The binder covers a patch of mitochondrial glutaredoxin-2 from Apocrita where two tyrosines and a proline sit around the active-site cysteines. To one side lie two helices bearing a mix of nonpolar and charged side chains, and to the other a polar region rich in acidic residues.

The target's sequence is: MGSVSSTKRPIMPSTRDLVNELIAKDSIVIFSKTYCPYCTMAKKVFDSLKKTYTAVELDDREDAQEIQDVLGEITGARTVPRVFLNGECLGGGTDVKKLYENGELEKKF

The starting design is a three-helix minibinder of 63 residues: DELREVARALLRALRNPRKRREAVEAVRFFLENGEDVEDYGFSADEVREYARIARRLLREVLR

Predicted structure:
Amino acid sequence: MGSVSSTKRPIMPSTRDLVNELIAKDSIVIFSKTYCPYCTMAKKVFDSLKKTYTAVELDDREDAQEIQDVLGEITGARTVPRVFLNGECLGGGTDVKKLYENGELEKKF
Amino acid sequence: DELREVARALLRALRNPRKRREAVEAVRFFLENGEDVEDYGFSADEVREYARIARRLLREVLR
């Protein structure tokens, strides 16, 4: 009943600044982990459209959890992939797949 | 092949105590939702191969 398990870290202002910097680094930015097949699949969508992207691989970053916490705050989900186009979150792998399949992703270029 | 590279990265994550729980959760999600991976251009055979490798790696780590 009513237990509180606080595994959340305080989100530091510098981490928010870092994430915003990373999102702005390229027109397409994918927060990713190399062992995640859905991250690989999101990358393949952009490869299919002949679009370059920057992958921010979180696997070995010391601040990975903090970055994911910020992504959760700003997008509503902390999971990878988290995909940004021109600063706007497109969602995760399933969301990008849906935009690709219905032709809407191609229109954003 | 990209699936082999993903499998190697998975093995590294499963062997790292700090990343292991998250890697196990990612594998479970994949095993439950593998048909979506196929839609991204992987064949059914490639999806099955990754699933087989992922299950084997989980058994090794949990041993």

All structures and binding changes here are a computational model's predictions, not observations. Each step alters the best design so far, the incumbent, at three positions at once, so no single change can claim the outcome. Changed residues are always the binder's, and the partners they touch are the target's.

Step 1 changes glutamate 2 to arginine, lysine 19 to arginine and tyrosine 40 to asparagine. Glu2 in helix 1 pairs with Lys44, Lys19 in helix 2 engages Asp59 and Asp60, and Tyr40, in a loop, rests on Met41, Val45 and Lys97. Predicted binding is reduced. No reliable pose emerges, perhaps because a small, polar asparagine cannot cover the surface the ring did.

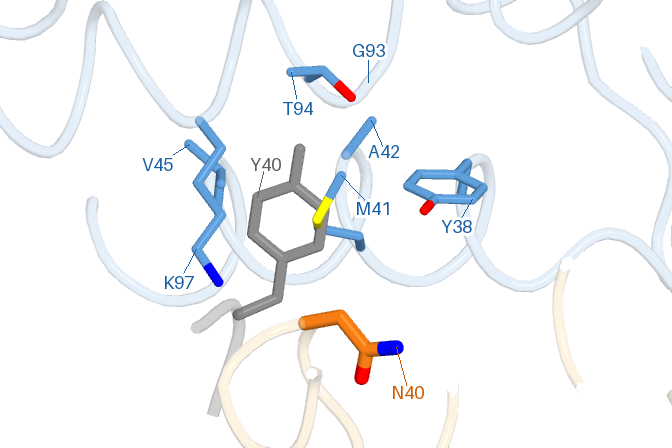
Tyrosine 40 to asparagine, with the old side chain gray, the new one orange and target residues including Met41, Val45 and Lys97 blue. In every panel, a dashed line is a polar contact in that particular model; the discussion ignores those that don't recur across predictions.

Step 2 changes valine 6 to methionine, aspartate 39 to glutamate and tyrosine 40 to methionine. Val6 in helix 1 touches Tyr35, Pro37 and Thr40, loop residue Asp39 grazes Glu101, and Tyr40 lies on Met41, Val45 and Lys97. Predicted binding is greatly improved, and all three changes carry forward. Met6 keeps only Pro37, Glu39 brushes Met41 and Lys97, and Met40 lies against Met41, Lys97 and Tyr100. Elsewhere in the binder, Arg12 gains a salt bridge to Asp60 and Phe42 reaches Pro37, while Lys19 lets go of Asp59 and Ala26 of Tyr35. The flexible methionines may let the binder settle more comfortably.

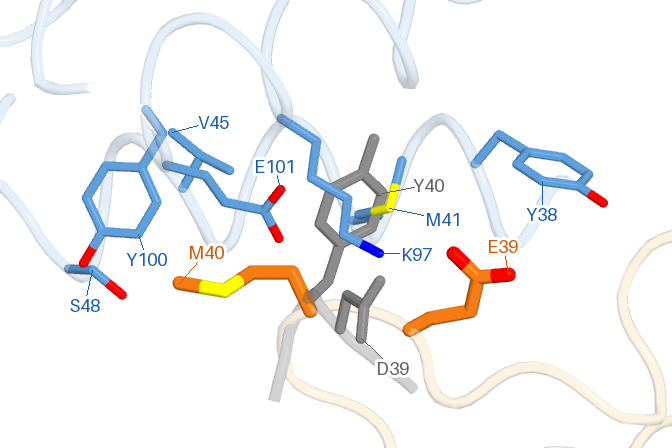
Tyrosine 40 to methionine and aspartate 39 to glutamate, near target Met41, Lys97, Tyr100 and Glu101.

Step 3 tries arginine 18 to methionine, methionine 40 to valine and tyrosine 50 to threonine. Loop residue Arg18 pairs with Glu62, Met40 covers Met41, Lys97 and Tyr100, and Tyr50 in helix 3 leans on Pro37 while hydrogen-bonding to the Tyr35 backbone. The set is computed to be strongly unfavorable, leaving no dependable pose. Valine and threonine are probably too short to reach those partners.

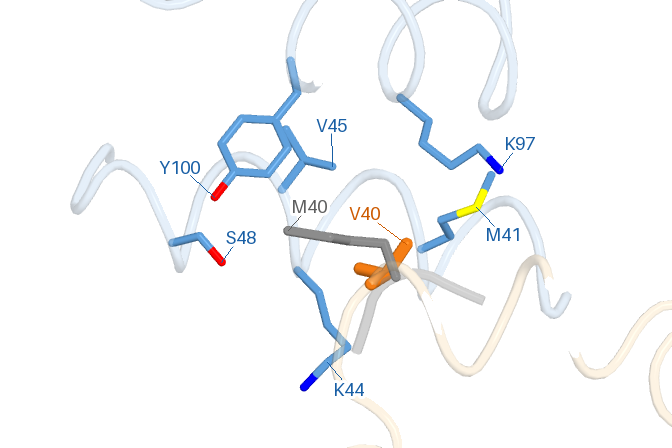
Methionine 40 to valine, beside target Met41, Val45, Lys97 and Tyr100.

In step 4 the changes are alanine 23 to tryptophan, phenylalanine 30 to valine and glycine 41 to glutamate. From helix 2, Ala23 meets Tyr35 and Phe30 covers Pro37 and Tyr38, while Gly41 in the loop skims Lys44. Predicted binding is sharply reduced, and the binder's placement becomes uncertain. Tryptophan may crowd the target's Tyr35 while valine leaves a gap over its Pro37.

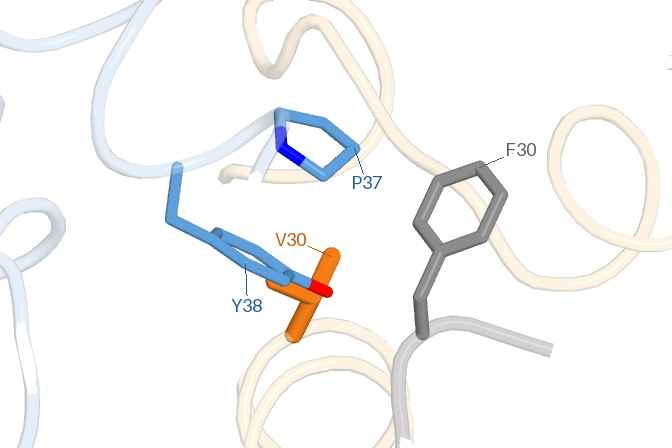
Phenylalanine 30 to valine, overlaid on the earlier design's pose, with target Pro37 and Tyr38.

Step 5 takes leucine 10 to tyrosine, glutamate 22 to leucine and phenylalanine 42 to tyrosine. Leu10 in helix 1 touches Tyr35, Glu22 in helix 2 bridges Lys33 and Arg78 and hydrogen-bonds to Gln65, and loop residue Phe42 contacts Pro37, Thr40 and Lys44. This is computed to be highly unfavorable, with no trustworthy complex. A likely cause is that leucine cannot form salt bridges, and the new hydroxyls may also be costly to bury.

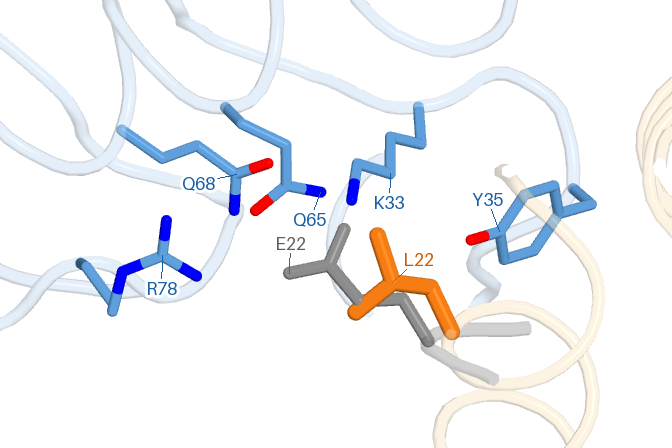
Glutamate 22 to leucine, laid onto the earlier pose among target Lys33, Gln65 and Arg78.

Step 6 changes glutamate 2 to arginine, glutamate 39 to aspartate and methionine 40 to phenylalanine. Glu2 pairs with Lys44, Glu39 lightly touches Met41 and Lys97, and Met40 sits on Met41, Lys97 and Tyr100. Predicted binding is improved by a wide margin, making this the incumbent. Phe40 keeps methionine's partners and adds Val45 and Glu101, whereas Arg2 only grazes Thr40 and the restored Asp39 has no lasting contact. The binder's Arg18, Lys19 and Glu22 gain hydrogen bonds to Gln65, Asp59 and Gln68 respectively, though its Ala23 eases off Tyr35. The broad nonpolar ring plausibly fills the space between the target's helices better.

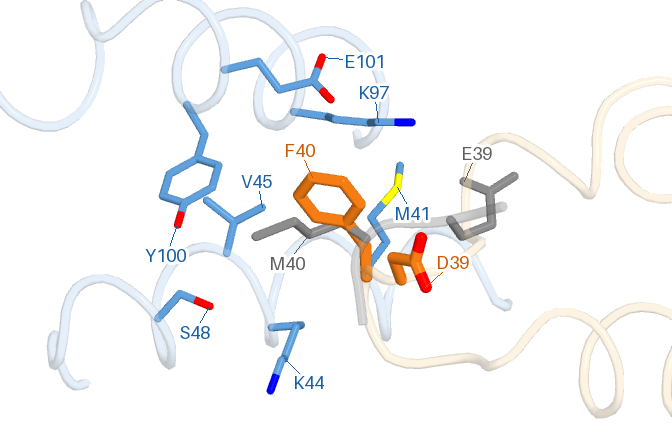
Methionine 40 to phenylalanine and glutamate 39 to aspartate, with target Met41, Val45, Lys97, Tyr100 and Glu101.

Step 7 brings glutamate 5 to methionine, alanine 13 to threonine and aspartate 36 to leucine. In helix 1, Glu5 skims Thr34 and Ala13 touches Tyr35, while Asp36 in helix 2 makes a backbone hydrogen bond to Lys97. Predicted binding is essentially unchanged, and the incumbent stays. Met5 finds no steady partner, Thr13 still meets Tyr35, and Leu36 adds Tyr38 while keeping the backbone bond. The changes seem tolerated because the existing interactions largely survive.

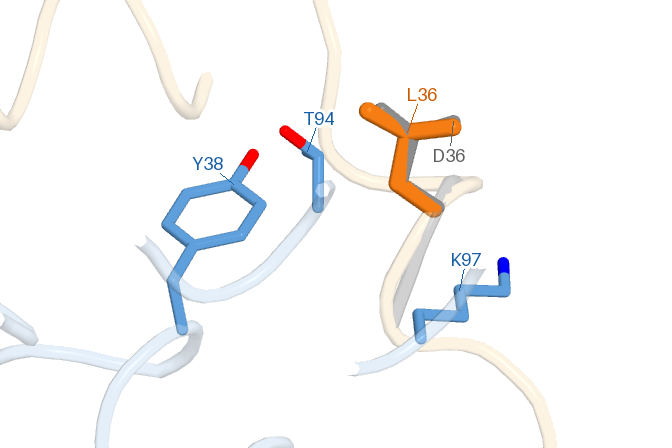
Aspartate 36 to leucine, near target Tyr38, Thr94 and Lys97.

Step 8 tries methionine 6 to glutamine, glutamate 22 to leucine and phenylalanine 40 to isoleucine. Met6 now touches Tyr35 and Pro37, Glu22 holds Lys33, Arg78 and Gln68, and Phe40 spans the patch around Met41 and Tyr100. Predicted binding is greatly reduced, and no pose is convincing. Losing both the carboxylate and the ring probably loosens opposite ends of the interface.

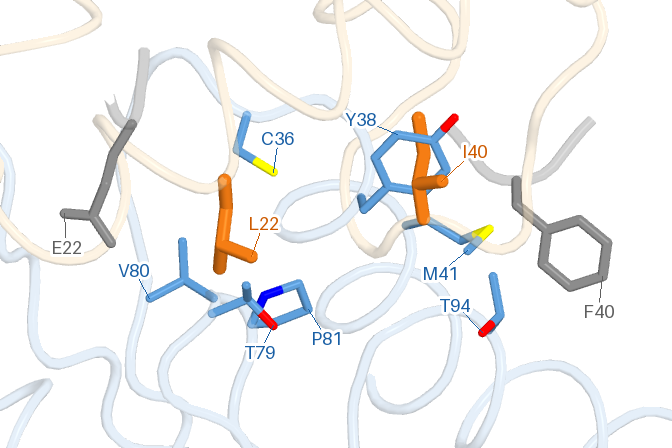
Phenylalanine 40 to isoleucine and glutamate 22 to leucine, overlaid on the earlier pose, with target Tyr38, Met41 and Val80.

Step 9 changes glutamate 22 to isoleucine, phenylalanine 40 to tyrosine and tyrosine 50 to phenylalanine. Glu22 pairs with Lys33 and Arg78, Phe40 covers the Met41 patch, and Tyr50 engages Pro37 and the Tyr35 backbone. The combination is computed to be very unfavorable, and the binder cannot be placed reliably. Both rings survive, so the likely costs are polar: lost salt bridges, a lost hydrogen bond and an extra hydroxyl on a greasy surface.

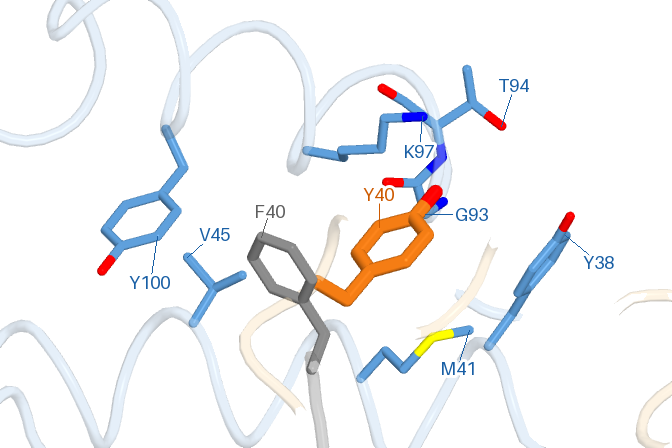
Phenylalanine 40 to tyrosine, among target Met41, Val45, Lys97 and Tyr100.

Step 10 combines methionine 6 to isoleucine, asparagine 33 to leucine and aspartate 36 to tryptophan. Met6 lies on Tyr35 and Pro37, while Asn33 and Asp36 in helix 2 make backbone hydrogen bonds to Tyr38 and Lys97 respectively. Predicted binding is much reduced. With no credible pose the cause is unclear, though branching at position 6 or bulk at 36 could disturb the fit.

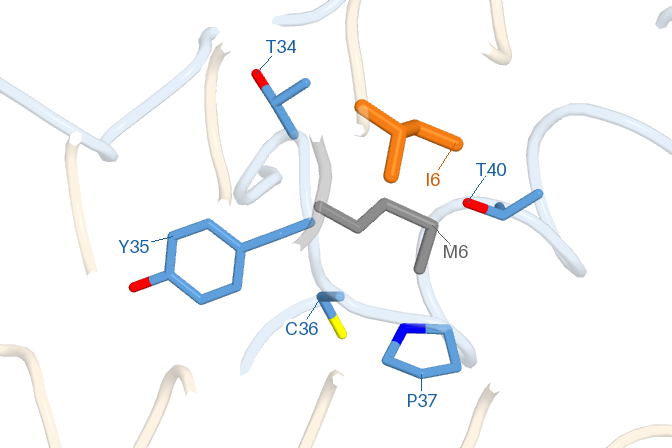
Methionine 6 to isoleucine, beside target Tyr35, Pro37 and Thr40.

Step 11 takes leucine 10 to serine, phenylalanine 29 to methionine and tyrosine 50 to leucine. Leu10 touches Tyr35, Phe29 in helix 2 touches Tyr38, and Tyr50 holds Pro37 and the Tyr35 backbone. These changes are computed to be strongly unfavorable, and the bound arrangement is left in doubt. Smaller side chains presumably thin the packing around the target's tyrosines and proline.

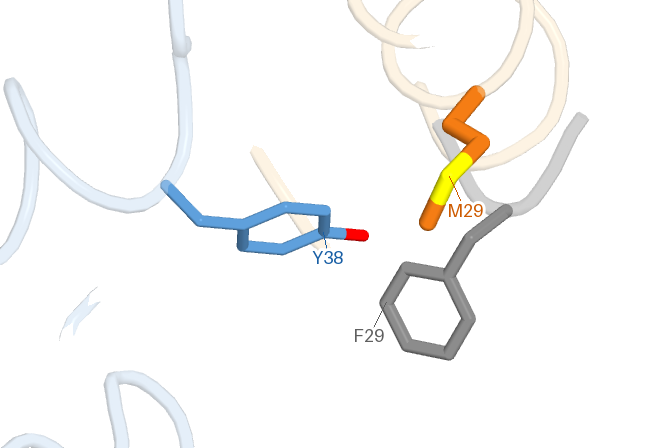
Phenylalanine 29 to methionine, next to target Tyr38.

In step 12 the changes are lysine 19 to histidine, phenylalanine 42 to leucine and tyrosine 50 to isoleucine. Lys19 hydrogen-bonds to the backbone of Asp59 and Arg61, Phe42 rests on Pro37 and Thr40, and Tyr50 meets Tyr35 and Pro37. Predicted binding is heavily reduced, and the pose shifts. His19 contacts Tyr35, Asp59 and Asp60, but Leu42 merely brushes Lys44 and Ile50 has no stable partner. The binder's Arg2 picks up Lys43, Asp47 and Tyr53, while its Glu22 loses Arg78 and Gln68. The two rings on the target's Pro37 may have kept the binder in register.

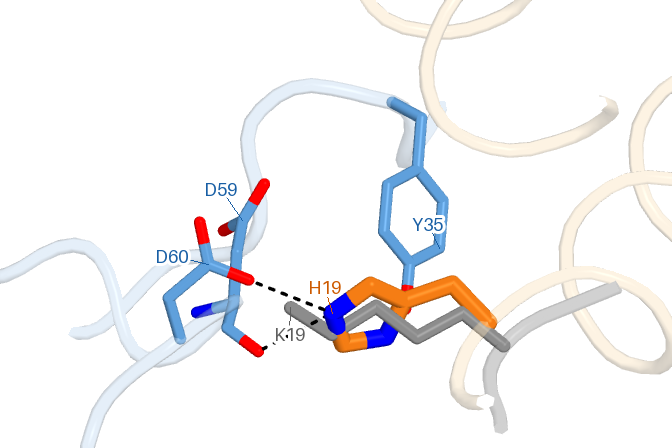
Lysine 19 to histidine, with the old binder laid onto the new pose near target Tyr35, Asp59 and Asp60.

Step 13 changes arginine 12 to lysine, arginine 18 to leucine and phenylalanine 40 to aspartate. Arg12 in helix 1 pairs with Asp60, Arg18 has a backbone hydrogen bond to Gln65, and Phe40 covers the Met41 patch. The result is computed to be highly unfavorable. Lys12 preserves the salt bridge, but Leu18 and Asp40 make no lasting contact. A short acid replacing a hydrophobic ring is the likeliest cost.

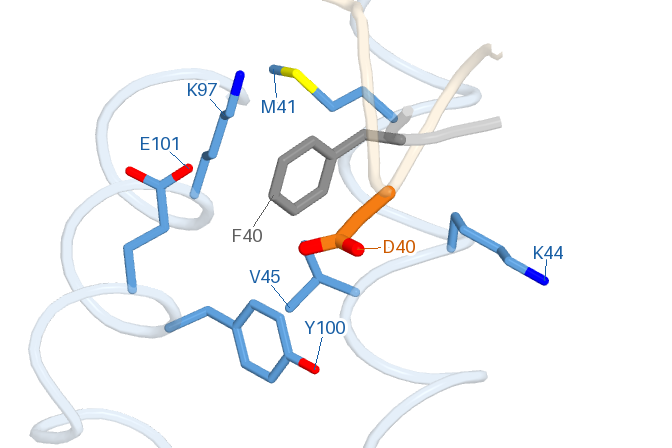
Phenylalanine 40 to aspartate, with target Met41, Val45, Lys97, Tyr100 and Glu101.

Step 14 tries arginine 18 to threonine, alanine 23 to isoleucine and glycine 34 to leucine. Arg18 bonds to Gln65, while in helix 2 Ala23 grazes Tyr35 and Gly34 grazes Tyr38. Predicted binding is greatly reduced. Thr18 and Leu34 lack steady partners, yet Ile23 settles against Tyr35 and the binder's Asp36 against Tyr38. These contacts do not readily explain so large a drop.

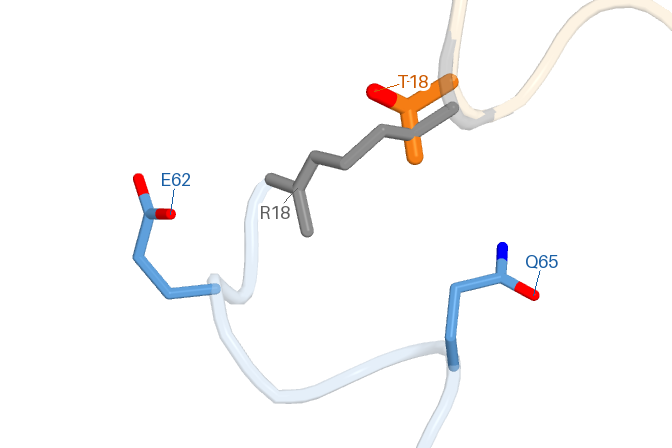
Arginine 18 to threonine, near target Glu62 and Gln65.

Step 15 makes its changes in helix 2: glutamate 22 to tryptophan, phenylalanine 29 to tryptophan and phenylalanine 30 to lysine. Glu22 holds Lys33, Arg78 and Gln68, both phenylalanines touch Tyr38, and Phe30 also covers Pro37. This is computed to be very unfavorable, without a well-defined pose. Removing salt bridges while putting a charge in the nonpolar center probably accounts for it.

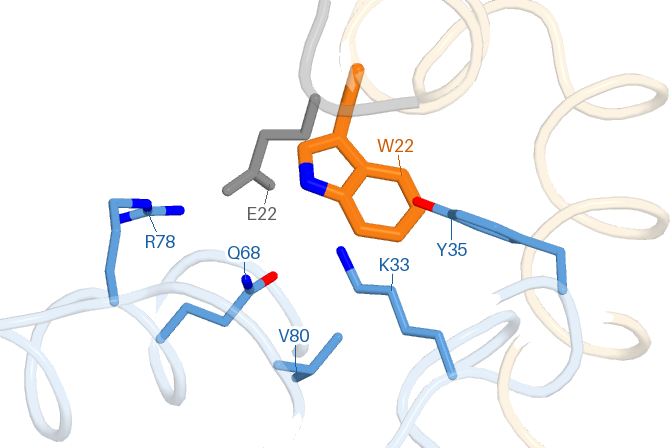
Glutamate 22 to tryptophan, superposed on the earlier pose beside target Lys33, Gln68 and Arg78.

Step 16 takes lysine 19 to tyrosine, aspartate 36 to tyrosine and tyrosine 50 to methionine. Lys19 bonds to Asp59 and Arg61, Asp36 to Lys97, and Tyr50 to Tyr35 while leaning on Pro37. Predicted binding is sharply reduced. Tyr19 lies against Tyr35 and Asp59, but Tyr36 and Met50 hold nothing steadily, and the binder's Arg12 loses Asp60. Its Arg2 again reaches Lys43, Asp47 and Tyr53, suggesting that contacts at the rim cannot replace those lost.

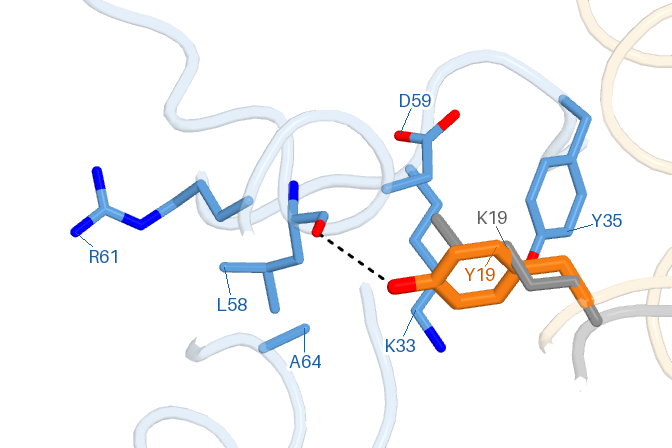
Lysine 19 to tyrosine, with the old binder overlaid on the new pose near target Tyr35, Asp59 and Arg61.

Step 17 changes lysine 19 to glutamine, phenylalanine 29 to alanine and valine 37 to alanine. Lys19 bonds to Asp59 and Arg61, Phe29 touches Tyr38, and Val37 in helix 2 sits against Pro37, Tyr38 and Met41. The set is computed to be strongly unfavorable. Gln19 only skims the Asp59 region, neither alanine keeps a contact, and the binder's Phe30 and Asn33 also lose Tyr38. The residues around that tyrosine appear to support one another.

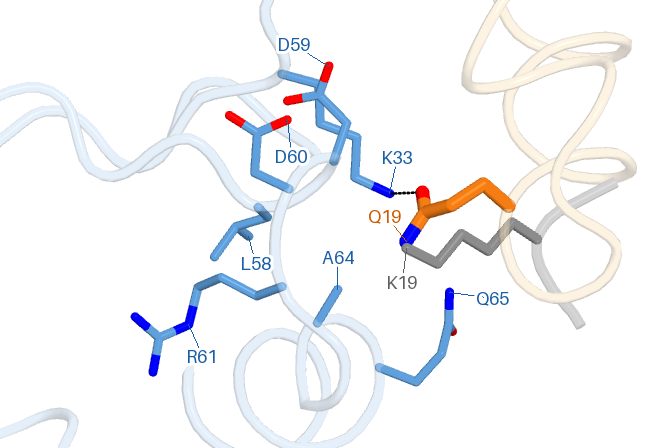
Lysine 19 to glutamine, near target Lys33, Leu58, Asp59, Arg61 and Ala64.

The best design overall comes from step 6, with predicted binding greatly improved over the start and a confidently modelled interface. Its net changes are glutamate 2 to arginine, valine 6 to methionine and tyrosine 40 to phenylalanine.

Its sequence is: DRLREMARALLRALRNPRKRREAVEAVRFFLENGEDVEDFGFSADEVREYARIARRLLREVLR

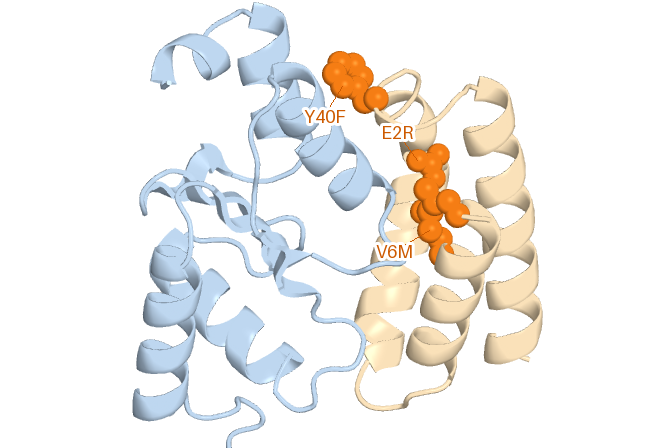
The final complex, with the target pale blue, the binder pale orange and side chains that differ from the start as orange spheres.

For this target, the predictions favor a close nonpolar fit around its Tyr35, Pro37 and Tyr38. The binder supplies that with Met6, Leu10 and Val37, phenylalanines at 29, 30 and 42, and a tyrosine at 50 that also hydrogen-bonds to the target's backbone. At binder position 40 they favor a large nonpolar side chain, with phenylalanine in the best design and methionine in its predecessor. On the polar flank they favor glutamate at 22 facing the target's Lys33 and Arg78, and basic residues at 12, 18 and 19 along its acidic region.

Binder positions 5, 13 and 36 show some latitude, although designs with aromatics at 36 fare poorly. Bearing in mind that every change comes with others, the predictions argue against small, polar or beta-branched residues at 40, hydrophobic replacements at 22, and giving up the central rings or the hydroxyl at 50.